The target was the PTS lactose/cellobiose transporter subunit IIA from Holdemania.

Target sequence: MKYTNEDLNQVAMQIILHAGNGRTILNSIFEKLDENPEHFLKEAKKEITEAHKLQTGVLQTTINDDNFHPTLLFSHAQDTLMSIYSEYHTTVNLLKLKRFLQDQPHE

Starting minibinder sequence: SLEEIIRELRRLAQRFIELEKGPGMSSDDARRAADELDRIARSARDSDERDALRELAQMLRRSVAGDGPPLNPSRVIRLILDIIDIAEEVAQ

A model of the two together, with the target as the first chain:
């Protein structure tokens, strides 16, 4: 099967919305530092995973299409998803650092 | 001009920021935004810009008709800002 430019742009919009939802949830962790972040991490990962499934679906469908050329919106959506996935990992690492610093003896 | 298109998109986004603060998006708000996006798309010279603007217009119309995912002002703003990013990228 092949994707038209209209199909790619429809998928690109959905990737952007899911990835953006994930970013919003991640940002709330830093607005609510006294709350347990694990629920927010799970919800953000769920949104990022949905965006990733959409991207993978396009890539798998187009793997054998030598003439496949992504639209600019789809390329933008891929970049957005990668940025937000990196933000997810950075948030996890910052929370590990926070726990490490809270466990340090004070002198 | 490209600068003019970006300015129009920012004004449209600002209207949805006000809708988010107030009454929310009515069906008339969505239809007017879709018509405005199609009008902006006709002046766009880059096909990726034009197609992205038309896709958002279609999403708004489908949302009103119940044929697609629901859109709220936050989602519309997000999509408009991403189209602005594309337009600025094309200008470079």
């Amino acid at each position: 099967m092949k994707y038209t430019n209209e199909d790619l742009n429809q998928v690109a919009m959905q990737i952007i919305l899911h990835a953006g939802n994930g970013r919003t949830i991640l940002n709330s962790i830093f607005e609510k530092l006294d709350e347990n972040p694990e629920h927010f991490l799970k919800e953000a990962k769920k949104e990022i995973t949905e965006a990733h499934k959409l991207q993978t679906g396009v890539l798998q469908t187009t793997i054998n299409d030598d003439n496949f050329h992504p639209t600019l919106l789809f390329s933008h959506a891929q970049d957005t998803l990668m940025s937000i996935y990196s933000e997810y990992h950075t948030t996890v690492n910052l929370l590990k650092l926070k726990r490490f610093l809270q466990d340090q003896p004070h002198e | 001009s490209l600068e003019e298109i970006i300015r129009e998109l920012r004004r449209l986004a600002q209207r949805f920021i006000e809708l988010e603060k107030g009454p929310g998006m009515s069906s008339d708000d969505a239809r007017r935004a879709a018509d405005e996006l199609d009008r902006i798309a006709r002046s766009a010279r880059d096909s990726d810009e034009r197609d992205a603007l038309r896709e958002l217009a279609q999403m708004l119309r489908r949302s009103v008709a119940g044929d697609g995912p629901p859109l709220n002002p936050s989602r519309v703003i997000r999509l408009i800002l991403d189209i602005i990013d594309i337009a600025e990228e094309v200008a470079q």

All structures and binding outcomes here were predicted by computation, and none was measured.

## Candidate 1: p.Leu79Phe

With p.Leu79Phe set against the parent sequence (at this point, the starting design), the predicted binding advantage went to the parent. Leu79, on the binder's fourth helix, had rested against the target's Met13, Ile16 and Leu17. Phenylalanine gave no reliable bound structure, perhaps because its rigid ring fitted this hydrophobic patch poorly.

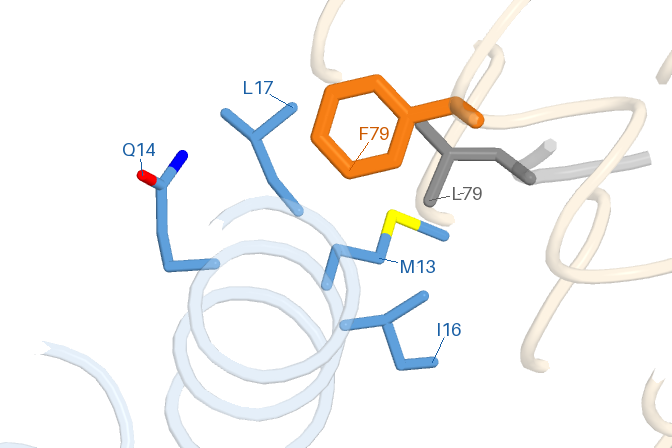
The p.Leu79Phe change, with the old side chain in gray, the new one in orange, and target residues Met13, Gln14, Ile16 and Leu17 in blue. Each close-up shows one of several predicted models, with close polar atoms joined by dashes; a bond that most other predictions lack is treated as absent in the text.

## Candidate 2: p.Val90Phe

Grafting p.Val90Phe onto the parent sequence loosened its predicted grip. Val90, near the end of the binder's fourth helix, had only grazed the target's Leu72. A larger side chain might have reached further, but the candidate could not be placed with confidence, leaving the cause unclear.

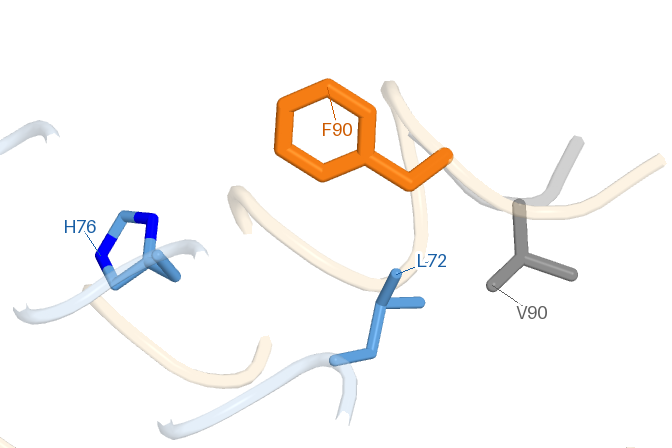
The p.Val90Phe candidate overlaid on the parent's pose, near target Leu72 and His76.

## Candidate 3: p.Met59Val and p.Arg78Asn

Under p.Met59Val and p.Arg78Asn, the modelled interface became weaker. Met59 on the binder's third helix had touched target Met13, while Arg78 on the fourth lay against target Gly20. The shorter replacements may have lost that reach, but the binding geometry was uncertain and neither change was tried alone.

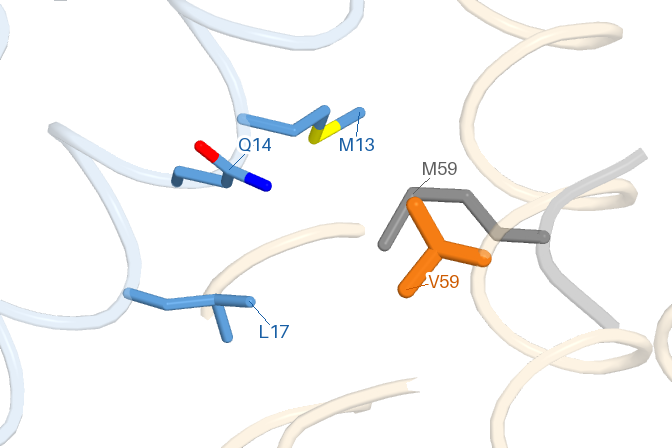
The p.Met59Val change beside target Met13, Gln14 and Leu17.

## Candidate 4: p.Arg75Ala and p.Asp85Pro

The pairing of p.Arg75Ala and p.Asp85Pro trailed the parent sequence in predicted binding. On the binder's fourth helix, Arg75 had met target Leu17 and Asp85 had met target His76. No dependable complex emerged afterward. Alanine offers little surface and proline tends to disrupt helices, so either could have contributed.

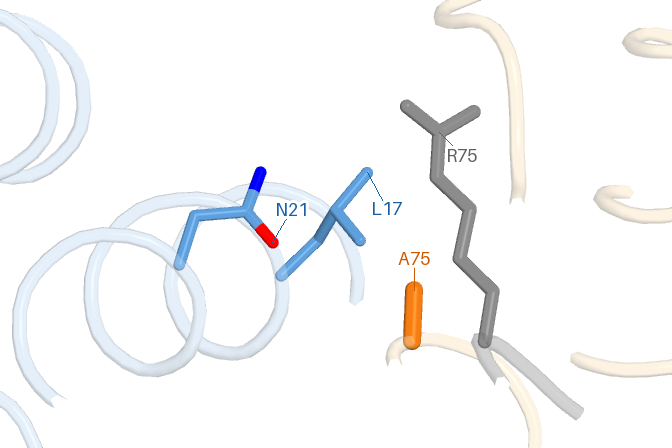
The p.Arg75Ala change near target Leu17 and Asn21.

## Candidate 5: p.Leu79Asp

Introducing p.Leu79Asp weakened the parent sequence's expected hold on the target. Leucine's contacts with target Met13, Ile16 and Leu17 gave way to an uncertain arrangement. A likely reason was the cost of burying a negative charge among nonpolar side chains.

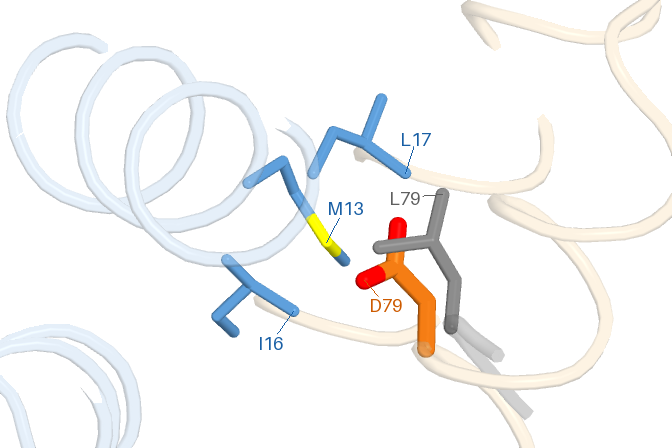
The p.Leu79Asp candidate overlaid on the parent's pose, with target Met13, Ile16 and Leu17.

## Candidate 6: p.Ile86Tyr

With p.Ile86Tyr, the computed interface grew weaker. Ile86, on the binder's fourth helix, had nestled against the target's Leu72, Leu73 and His76. Tyrosine yielded no convincing placement, and may have been too long or too polar for this second patch.

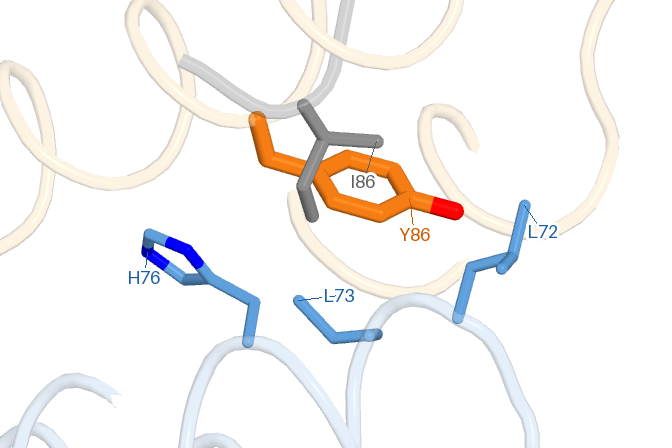
The p.Ile86Tyr change among target Leu72, Leu73 and His76.

## Candidate 7: p.Glu55Ser

Comparing p.Glu55Ser with the parent sequence gave the candidate a large advantage in predicted binding. Glu55, on the binder's third helix, had leaned on target Asn9, Gln10 and Met13, with its negative charge close to that of target Glu6. Serine kept contact with Asn9, hydrogen-bonded to Glu6 and Asn9, and made a backbone hydrogen bond to Gln10.

Elsewhere, the binder's Leu56, Gln58 and Pro69 gained contacts with target Met13, Glu6 and Gln14, respectively. A small, neutral side chain probably relieved the repulsion and let the surfaces settle together. This candidate became the parent sequence.

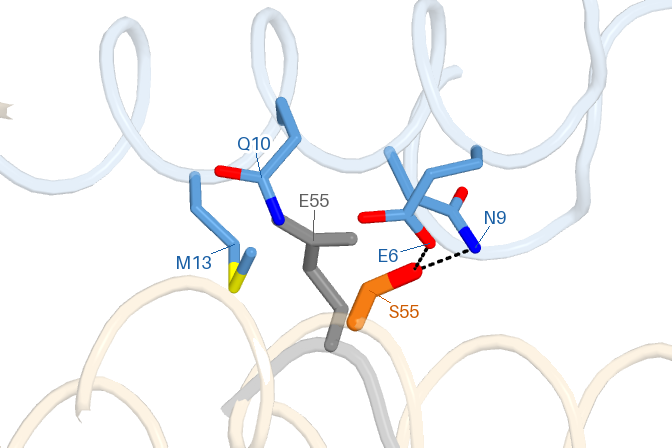
The p.Glu55Ser change facing target Glu6, Asn9, Gln10 and Met13.

## Candidate 8: p.Leu79Val

Grafting p.Leu79Val onto the new parent sequence greatly loosened its predicted grip. Leucine had still bridged target Met13, Ile16 and Leu17, whereas valine left the bound position unresolved. Though also hydrophobic, valine may have been too short to span the patch.

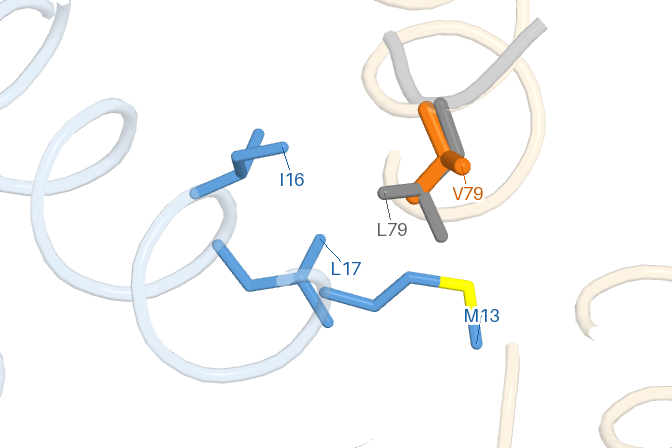
The p.Leu79Val change beside target Met13, Ile16 and Leu17.

## Candidate 9: p.Gln58Arg

Under p.Gln58Arg, the modelled interface became stronger. Gln58, on the binder's third helix, already touched target Glu6, and arginine kept that contact while adding a salt bridge. Pairing a positive side chain with this negative one plausibly explained the gain, and the change was carried forward.

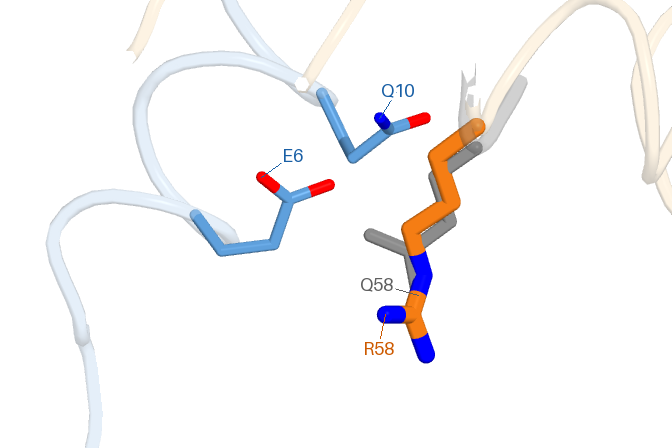
The p.Gln58Arg change near target Glu6 and Gln10.

## Candidate 10: p.Leu79Ile

Between p.Leu79Ile and the parent sequence, predicted binding favored the parent. Isoleucine retained leucine's contacts with target Met13 and Leu17 but lost Ile16. It is the same size as leucine and branches closer to the backbone, which suggested that the patch was sensitive to shape as well as hydrophobicity.

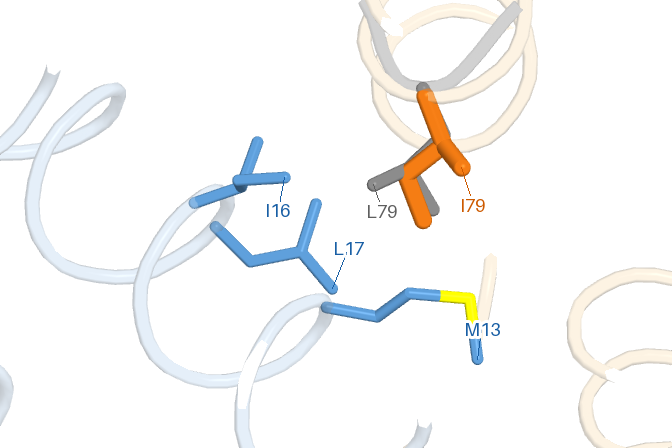
The p.Leu79Ile change with target Met13, Ile16 and Leu17.

## Candidate 11: p.Asp82Ala

Adding p.Asp82Ala to the parent sequence improved its predicted grip. Asp82, on the binder's fourth helix, had touched target Ile16 and His76 and hydrogen-bonded to the histidine. Alanine kept only the Ile16 contact, and the binder's Pro69 lost touch with target Gln14.

However, the binder's Arg78 now reached target Leu17 and formed hydrogen bonds to target Thr24 and the backbone of Gly20. Those gains, perhaps helped by removing a charge beside the nonpolar Ile16, seemed to outweigh the lost hydrogen bond. The change was kept.

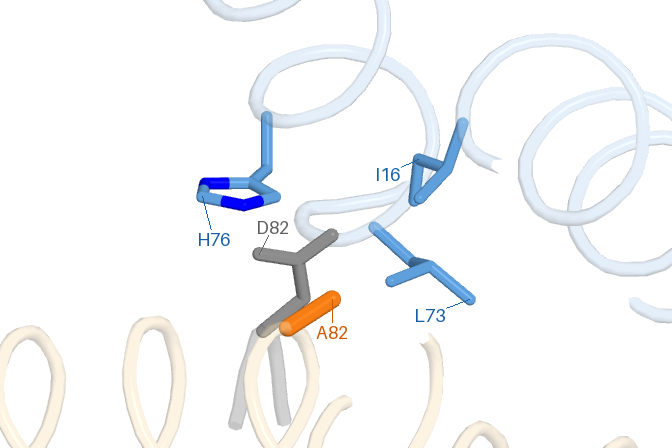
The p.Asp82Ala change near target Ile16, Leu73 and His76.

## Candidate 12: p.Ser55Tyr

With p.Ser55Tyr, the computed interface became far weaker. Serine had made hydrogen bonds with target Glu6, Asn9 and Gln10, while tyrosine produced no trustworthy complex. Both carry a hydroxyl and no charge, so serine's small size probably mattered, consistent with its advantage over glutamate.

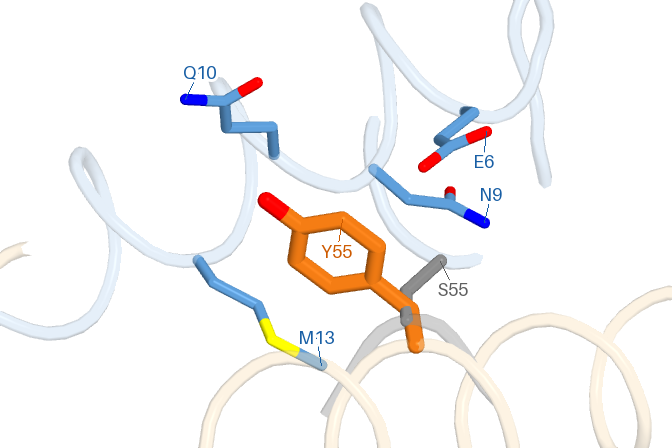
The p.Ser55Tyr change facing target Glu6, Asn9, Gln10 and Met13.

## Candidate 13: p.Glu49Val and p.Leu81Asp

Against the parent sequence, p.Glu49Val with p.Leu81Asp came out ahead in predicted binding. Neither position, on the binder's third and fourth helices respectively, made consistent contact with the target before or after. The contacts did not explain the gain, and neither change could be credited alone. Both joined the parent sequence.

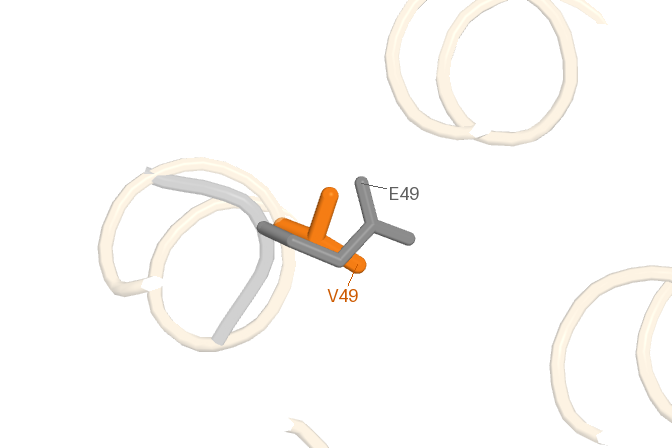
The p.Glu49Val change, with no target residue close enough to be drawn.

## Candidate 14: p.Arg78His

Placing p.Arg78His in the parent sequence loosened its expected hold. Arginine had stretched along target Ile16, Leu17 and Gly20, hydrogen-bonding to the Gly20 backbone and to Thr24. Histidine merely touched Gly20, apparently too short to maintain the rest.

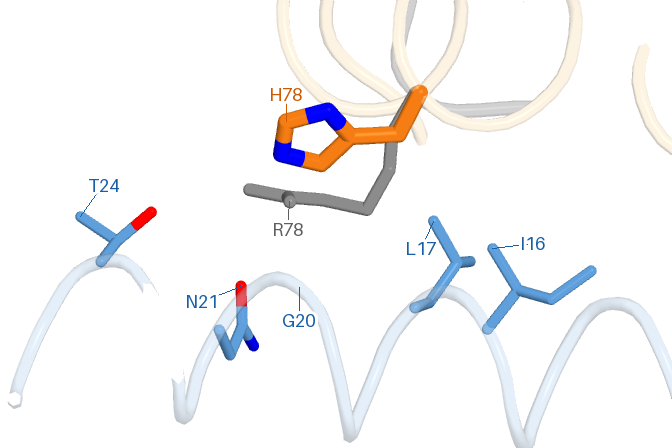
The p.Arg78His change alongside target Ile16, Leu17, Gly20, Asn21 and Thr24.

## Candidate 15: p.Arg75Phe and p.Ala82Tyr

Under p.Arg75Phe and p.Ala82Tyr, the modelled interface became much weaker. Phenylalanine added target Met13 and Ile16 to arginine's contact with Leu17. Tyrosine kept alanine's contact with Ile16, reached target His76 and hydrogen-bonded to target Thr80. The binder's Pro69 also met Leu17.

Yet the binder's Asp48 lost its hydrogen bond to the backbone of target Leu72, and its Arg78 lost both the Leu17 contact and the bond to the Gly20 backbone. The added bulk may have displaced more valuable interactions, though the two changes were not tested separately.

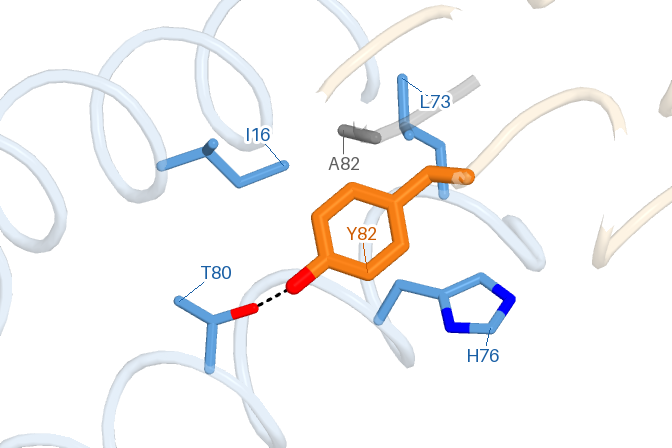
The p.Ala82Tyr change among target Ile16, Leu73, His76 and Thr80.

## Candidate 16: p.Glu89His

In predicted binding, p.Glu89His versus the parent sequence was roughly a tie. Glu89, on the binder's fourth helix, had just brushed target Leu72. Histidine made fuller contact without a clear benefit, so the parent was retained.

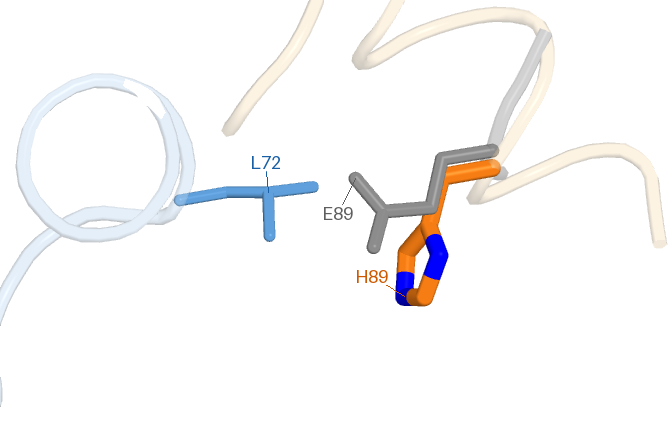
The p.Glu89His change beside target Leu72.

## What the predictions favored

The best design was candidate 13, which carried p.Glu49Val, p.Glu55Ser, p.Gln58Arg, p.Leu81Asp and p.Asp82Ala. Its interface was modelled confidently, and its predicted binding ranked far above that of the starting design.

Final sequence: SLEEIIRELRRLAQRFIELEKGPGMSSDDARRAADELDRIARSARDSDVRDALRSLARMLRRSVAGDGPPLNPSRVIRLIDAIIDIAEEVAQ

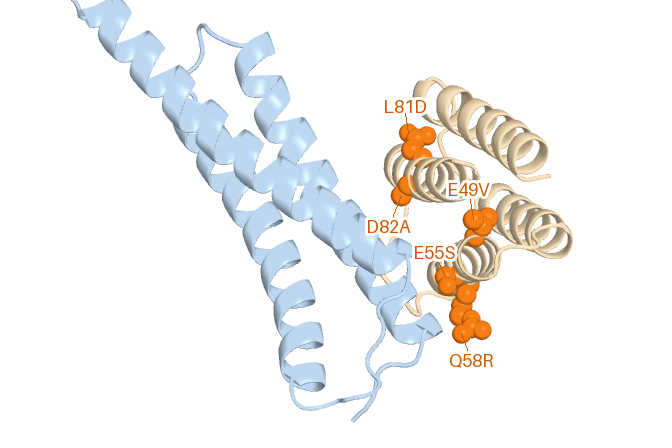
The final complex, with the target in pale blue, the binder in pale orange and side chains that differ from the start as orange spheres.

On the binder's fourth helix, the predictions favored well-fitted aliphatic side chains: Leu79 against target Met13, Ile16 and Leu17, and Ile86 against target Leu72, Leu73 and His76. They also preferred a small alanine at 82 and a long arginine at 78, able to hydrogen-bond with target Gly20 and Thr24. The binder's Arg75 and Asp85 added contacts with target Leu17 and His76, though neither was changed alone.

On the third helix, they favored a small, polar Ser55 and a positive Arg58 facing target Glu6. Alongside these, the binder's Leu56 and Met59 covered target Met13, and its Asp48 bonded to the backbone of target Leu72.

The predictions argued against glutamate or tyrosine at binder position 55, aromatic rings at 86 or 90, and paired aromatics at 75 and 82. Every replacement tried for Leu79 also ranked lower, even one as similar as isoleucine.